# Fitting a minibinder to a LysR substrate-binding domain

How does a small protein cover greasy side chains while satisfying the polar backbone beside them? That is the problem at this site on a LysR substrate-binding domain-containing protein from Pseudomonadota, where a hydrophobic helix face adjoins a strand edge.

Target: MADRFDAGVRLGGEIAKDMIAVRISADVPMAIVGAPAYFAGRSAPASPAGLVDHRAINLGLPGSRVPLGWRLMRGGREAKVRVGGPLVLTTIELVRAAALDGHGLAYLPTDQVQDDLDAGRLIQVLGKFTPDLPGYQLYYPNRRHASAAFKLFVEAVRYRD

Starting binder: MSLEELKEEIKEIIKSAKDPEQRKALEELEKELEKIFSNFEFDPLGSRLIAKKIVKAVEKLAQ

Predicted complex (target, then binder):
């Protein structure tokens, strides 16, 4: 009960029903990328099903035993896909570096790899199957005595299109 | 920016508020924000962007 009343920030998703959730960022465009050297001996995947033949460089998440799942469109609906691979790294920078070295495919925010894509150091695959991730949400308990400053803060961080 | 840099930047903004009543309200806000920071799912995907947005929101309230 007490744990369910704590406040925080997280990527969008299901929030406990006794919490308020406020969107505080745009959706996060994502890209699946690999270096030309990684593709030298293998075909790019034509669909998410083709990922079974590839190696992932996966991003570990704080407080989770499972790496970030790859959100992909399969058969007209979104699914989280687990892509196998021996590397699980804890930062975007390390995952990007391993992908640049040709160790496998990485699933990363587009803005973190855009320069690499523009320069041809990384190649994007499955772009038409890769939806944006839902944006960050601020969540907090529905308190009757939230301060006026906190309420104004919430409105100031609220994302608006 | 890191979580610690975010906390320090917020503290500096609150110290710069000229109105004592405003500064007191912002100090209470800071306490509420510390609970959020304790449960921040520090996610490498976009934590830097979120930190900047939080700083800008506190700056706006300190005007």
């Amino acid at each position: 009960m007490a744990d369910r009343f704590d406040a925080g920030v997280r990527l969008g998703g299901e929030i406990a029903k006794d919490m308020i959730a406020v969107r505080i960022s745009a959706d996060v465009p994502m890209a699946i990328v690999g270096a030309p050297a990684y593709f030298a001996g293998r075909s790019a995947p034509a669909s998410p099903a083709g990922l079974v033949d590839h190696r992932a460089i996966n991003l570990g998440l704080p407080g989770s035993r499972v790496p970030l799942g790859w959100r992909l469109m399969r058969g007209g609906r979104e699914a989280k896909v687990r892509v196998g691979g021996p590397l699980v790294l804890t930062t975007i920078e390390l995952v990007r570096a391993a992908a640049l070295d040709g160790h496998g495919l990485a699933y990363l925010p587009t803005d973190q790899v855009q320069d690499d894509l523009d320069a041809g150091r990384l190649i994007q695959v499955l772009g038409k199957f890769t939806p944006d991730l839902p944006g960050y949400q601020l969540y907090y308990p529905n308190r009757r005595h939230a301060s006026a400053a906190f309420k104004l803060f919430v409105e100031a961080v609220r994302y608006r299109d | 920016m890191s979580l610690e840099e975010l906390k320090e930047e917020i503290k500096e903004i609150i110290k710069s508020a000229k109105d004592p009543e405003q500064r007191k309200a912002l100090e209470e806000l800071e306490k509420e924000l510390e609970k959020i920071f304790s449960n921040f799912e520090f996610d490498p995907l976009g934590s830097r962007l979120i930190a900047k947005k939080i700083v800008k929101a506190v700056e706006k309230l300190a005007q």

Every structure and binding effect here is computed, not measured. Each step makes several swaps in the binder's parent sequence, the best design so far, which changes only when a variant improves on it.

## Step 1: A25V/L33Y/P44W

Is binding preserved with A25V/L33Y/P44W?

Prediction: No, it's greatly reduced. The variant cannot be placed reliably, so contacts offer no explanation. Larger rings may crowd the spots where binder Leu33 meets target Phe153 and binder Pro44 grazes target Leu59.

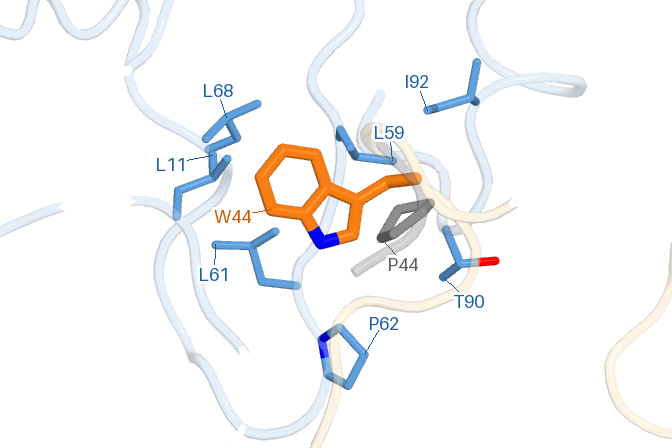
P44W near target Leu59 and Thr90, with the old side chain gray, the new orange and target residues blue. Here and below, any dashes link polar atoms that lie close in one sampled model; the text follows the consensus of the predictions, so the two can differ.

## Step 2: L29Y/I36Y/L45R

Does L29Y/I36Y/L45R improve binding?

Prediction: No, it's a large regression. Originally, binder Leu29 and Ile36 share target Phe150, while binder Leu45 meets target Ile92 and Pro109. Bulk and charge may disrupt these greasy contacts, though the variant's placement is uncertain.

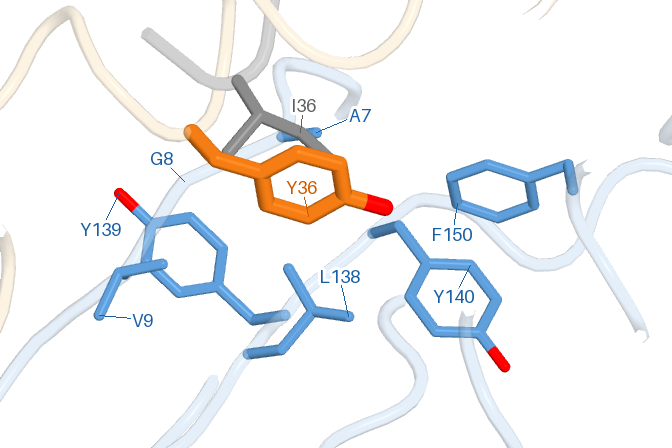
I36Y overlaid on the earlier pose, near target Ala7, Leu138 and Phe150.

## Step 3: I36M/V58L

Would I36M/V58L be worth keeping?

Prediction: No, binding declines. Binder Ile36 touches target Ala7, Gly8, Leu138 and Phe150, but flexible methionine retains only Ala7. Binder Asn39 also loses its hydrogen bond to that alanine's backbone. Binder Leu58, like the valine before it, meets target Phe153.

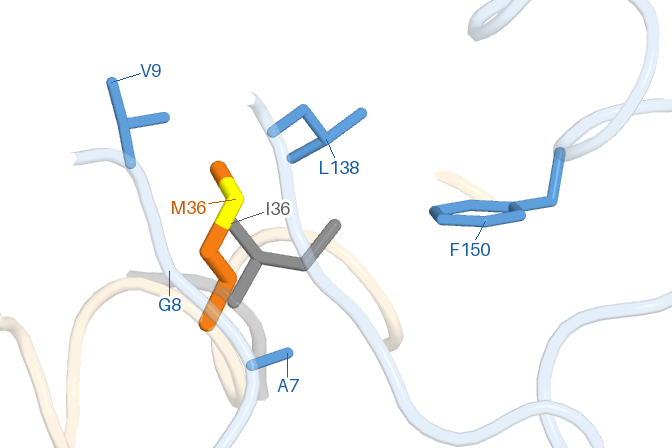
I36M beside target Ala7, Gly8, Leu138 and Phe150.

## Step 4: L45Y/K53L

Does binding survive L45Y/K53L?

Prediction: Yes, essentially unchanged. Binder Tyr45 extends leucine's reach to target Met30, Leu59 and Leu68. However, binder position 53 loses target Val157, and binder Glu41 loses its salt bridge to target Arg10. Gains and losses may cancel.

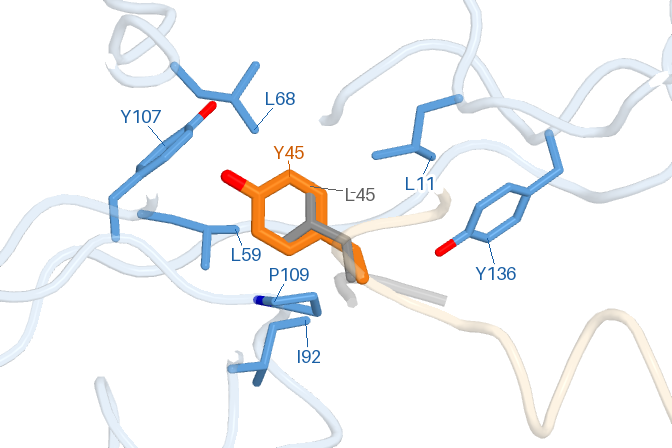
L45Y among target Leu59, Leu68, Ile92 and Pro109.

## Step 5: E5K/I36F/I50V

Is E5K/I36F/I50V an improvement?

Prediction: No, binding is neither better nor worse. Binder Phe36 keeps isoleucine's partners and adds target Tyr140, so a ring apparently fits. The smaller binder Val50 still reaches target Ile24 and Tyr136, while binder position 5 remains outside the interface.

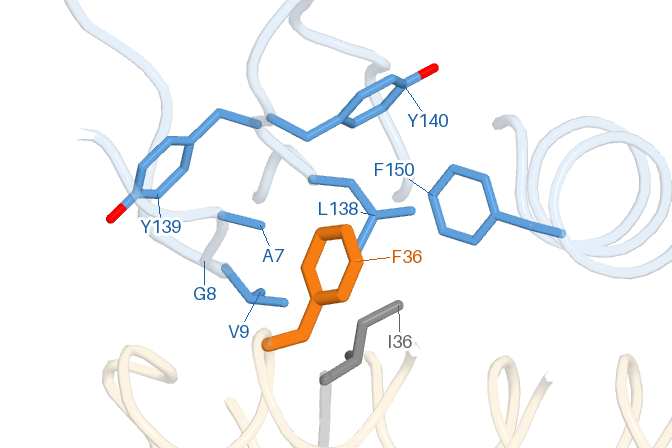
I36F near target Leu138, Tyr140 and Phe150.

## Step 6: A25F/I36L/L45Y

Is A25F/I36L/L45Y worth adopting?

Prediction: Yes, binding improves. Where binder Ala25 only brushes target Ala149, phenylalanine rests against both Ala149 and Leu152. Binder Tyr45 adds target Leu11 and Tyr136, although binder Leu36 keeps only target Phe150. The rings plausibly bury more hydrophobic surface, but no swap can take sole credit. This becomes the parent sequence.

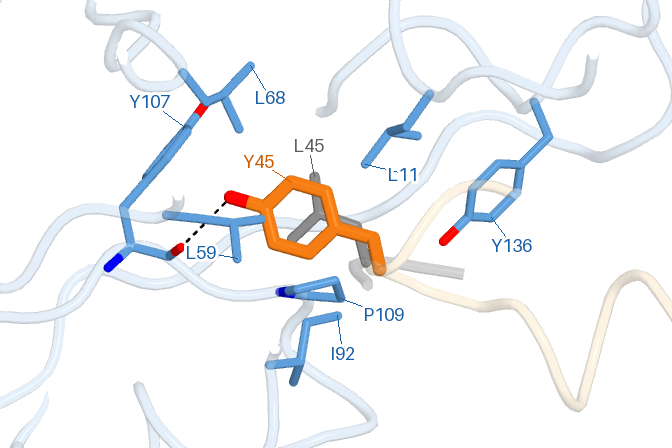
L45Y among target Leu11, Ile92, Pro109 and Tyr136.

## Step 7: F25K/N39V/Y45L

Is binding preserved with F25K/N39V/Y45L?

Prediction: No, it's reduced. The binder shifts, and its Lys25 gives up the ring's contact with target Leu152. Binder Val39, lacking an amide side chain, loses asparagine's hydrogen bond to the backbone of target Arg4. Binder Leu45 still finds hydrophobic partners.

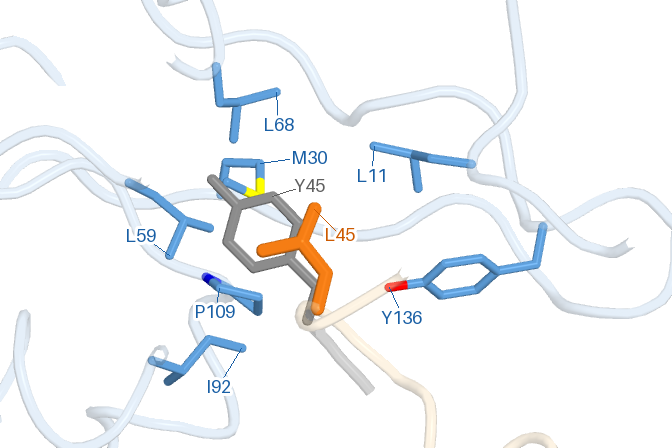
Y45L near target Leu11, Leu68, Ile92 and Pro109.

## Step 8: K35R/D43P/I50S

Does K35R/D43P/I50S improve binding?

Prediction: No, it's a regression. Binder Ile50 nestles against target Val9, Ile24 and Tyr136, and small, polar serine holds none of them. That seems the likeliest cost, since binder Lys35 and Asp43 make only glancing contacts, though proline could also strain the loop.

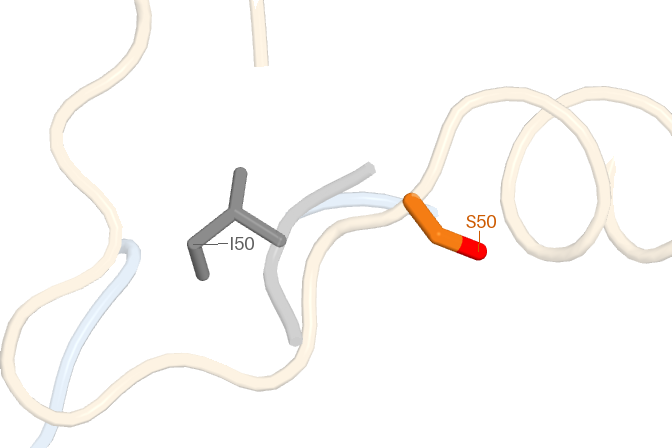
I50S, with the old binder overlaid on the new pose.

## Step 9: E32D/D43T/I50K

Would E32D/D43T/I50K be worth keeping?

Prediction: No, binding declines sharply. The shorter binder Asp32 still bonds to target Ser147 but loses glutamate's salt bridge to target Arg143. Binder Lys50 keeps isoleucine's partners, probably at the price of placing a charge among them. The pose moves, with binder Thr43 meeting target Ile92.

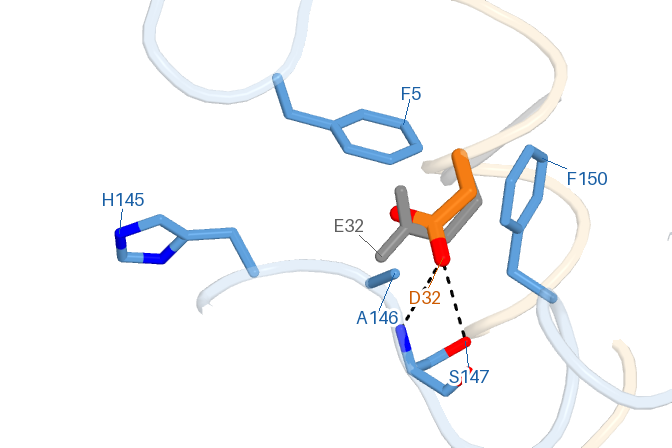
E32D near target Ser147 and Phe150, with the old binder overlaid on the new pose.

## Step 10: N39V/G46L/I50L

Does binding survive N39V/G46L/I50L?

Prediction: It's greatly reduced. Binder Val39 again loses asparagine's hydrogen bonds. Binder Leu46 trades glycine's backbone hydrogen bond to target Tyr136 for packing, and binder Leu50 loses target Ile24. Extra bulk in the loop may explain the shifted pose.

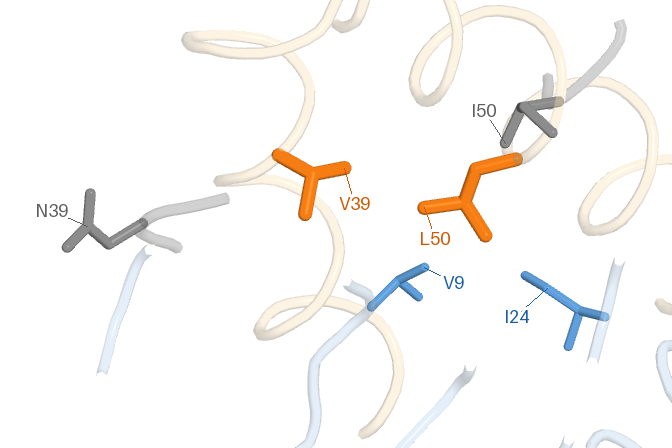
N39V/I50L with target Val9 and Ile24, the old binder overlaid on the new pose.

## Step 11: E5K/L49V

Is E5K/L49V an improvement?

Prediction: Yes, binding is better. Neither position touches the target consistently, before or after, so the effect is probably indirect. Binder Asp43 and Lys53 gain hydrogen bonds to the backbones of target Leu11 and Ile24, respectively, and binder Pro44 settles against target Leu59. Both swaps join the parent sequence.

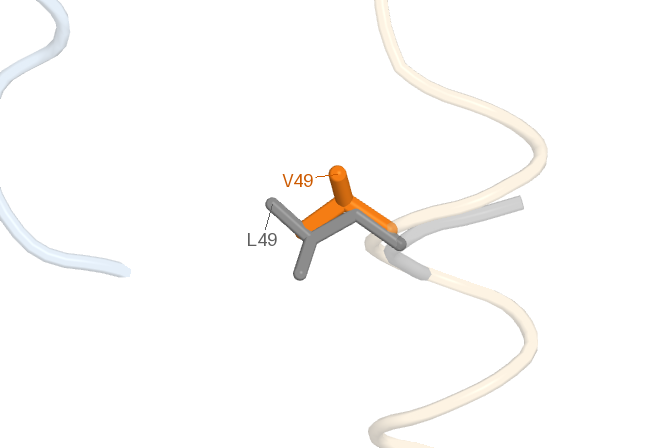
L49V, with no target residue close enough to draw.

## Step 12: G46I/L61F

Is G46I/L61F worth adopting?

Prediction: No, binding falls steeply. Binder Phe61 keeps leucine's partners, target Leu152, Phe153 and Ala156. Binder Ile46 finds no lasting contact where glycine skims target Ile92 and Tyr136. The pose shifts, as in step 10, suggesting that this loop needs glycine's small size or flexibility.

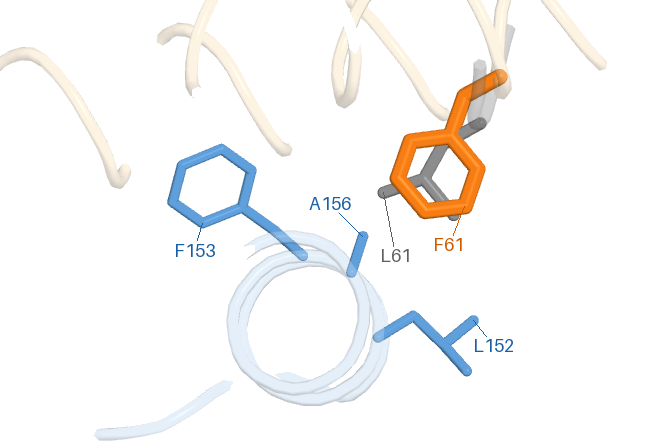
L61F against target Leu152, Phe153 and Ala156.

## Step 13: E32D/N39F/F40L

Is binding preserved with E32D/N39F/F40L?

Prediction: No, it's reduced. Binder Phe40 spans target Ala7, Gly8, Val9 and Leu138, whereas leucine holds nothing steadily. The hydrogen bonds of binder Asn39 and the salt bridge of binder Glu32 also disappear, so all three swaps may contribute.

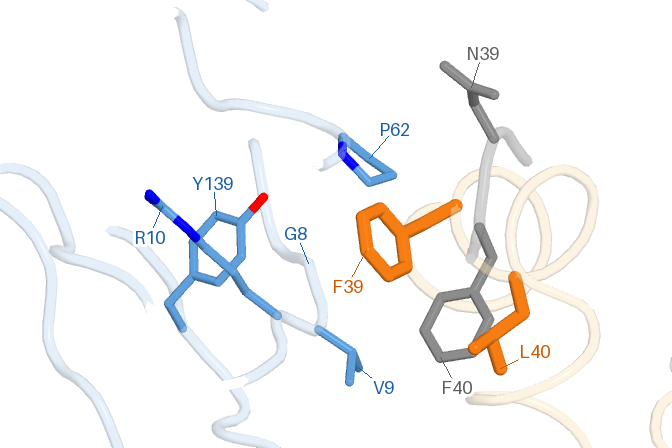
N39F/F40L near target Gly8, Val9 and Pro62, with the old binder overlaid on the new pose.

## Step 14: R48K/K53L

Does R48K/K53L improve binding?

Prediction: No, it stays about level. Binder Leu53 still leans on target Ile24 but cannot make lysine's hydrogen bond to its backbone. Binder position 48 remains unengaged. A new salt bridge from binder Glu41 to target Arg65 may compensate.

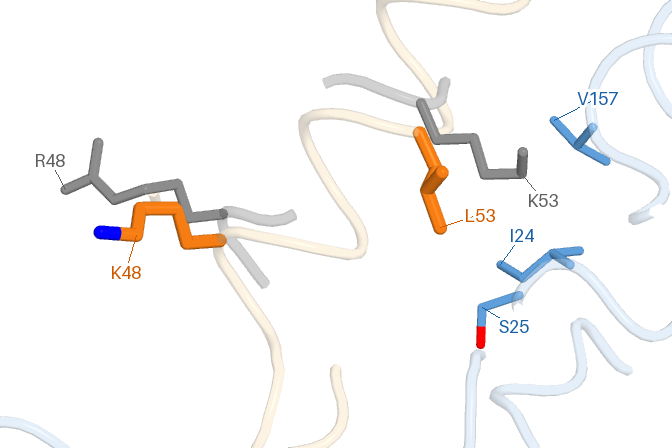
R48K/K53L with target Ile24, Ser25 and Val157.

## Step 15: S47P/R48K/K53L

Would S47P/R48K/K53L be worth keeping?

Prediction: Yes, binding improves. Only S47P separates this from step 14, so it makes the difference in this setting, although neither serine nor proline holds the target. Binder Lys48 now forms a salt bridge with target Glu93, and binder Pro44 and Tyr45 gain target Leu68 and Tyr107, respectively. Proline suits a helix's first turn and may steady the adjoining loop. All three swaps carry forward.

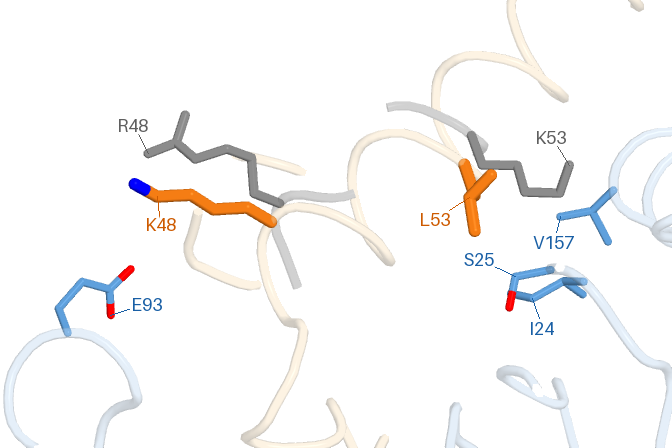
R48K/K53L with target Ile24, Glu93 and Val157.

## Step 16: N39Y/F40N/P44V

Does binding survive N39Y/F40N/P44V?

Prediction: It's greatly reduced. Binder Tyr39 loses asparagine's hydrogen bonds, and polar binder Asn40 leaves phenylalanine's patch for target Pro62. In the shifted pose, binder Val44 gains a backbone hydrogen bond with target Ile92, apparently too little compensation.

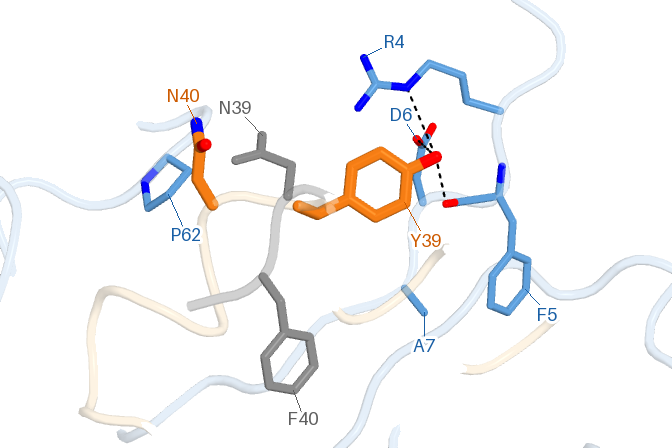
N39Y/F40N near target Phe5, Ala7 and Pro62, with the old binder overlaid on the new pose.

## What this target wants

The best design comes from step 15 and carries E5K/A25F/I36L/L45Y/S47P/R48K/L49V/K53L. It is predicted to bind far better than the start, with a confidently modelled interface.

Final binder: MSLEKLKEEIKEIIKSAKDPEQRKFLEELEKELEKLFSNFEFDPYGPKVIAKLIVKAVEKLAQ

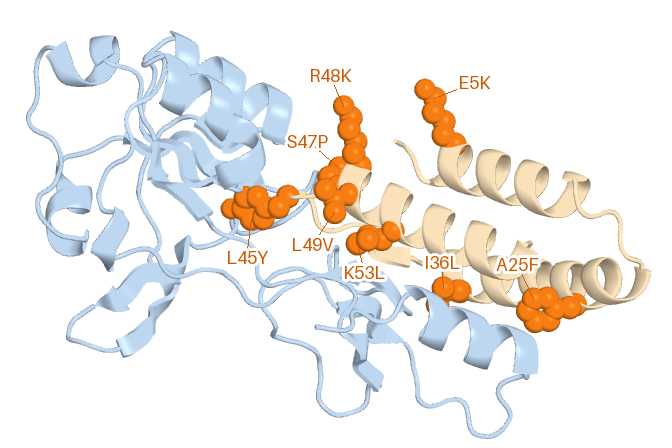
The final complex, with the target pale blue, the binder pale orange and changed side chains as orange spheres.

The predictions favor hydrophobic cover for the target helix bearing Phe150 and Phe153, supplied by binder Phe25, Leu29, Leu33, Leu36, Ile54, Val58 and Leu61. Along the target's strand edge, they favor binder Asn39 for hydrogen bonding and Phe40 for broad packing, with binder Glu41 and Asp43 pairing backbones with the target.

In the binder's loop and following helix, the favored pattern is aromatic Tyr45, tiny Gly46, rigid Pro47 and a branched hydrophobic residue at 50. Binder Glu32, Glu41 and Lys48 supply complementary charges for target Arg143, Arg10 and Glu93, respectively.

The predictions disfavor shortening binder Glu32, replacing Asn39 or Phe40, enlarging Gly46, or making position 50 polar. Those swaps all come in combinations, so each warning remains an inference.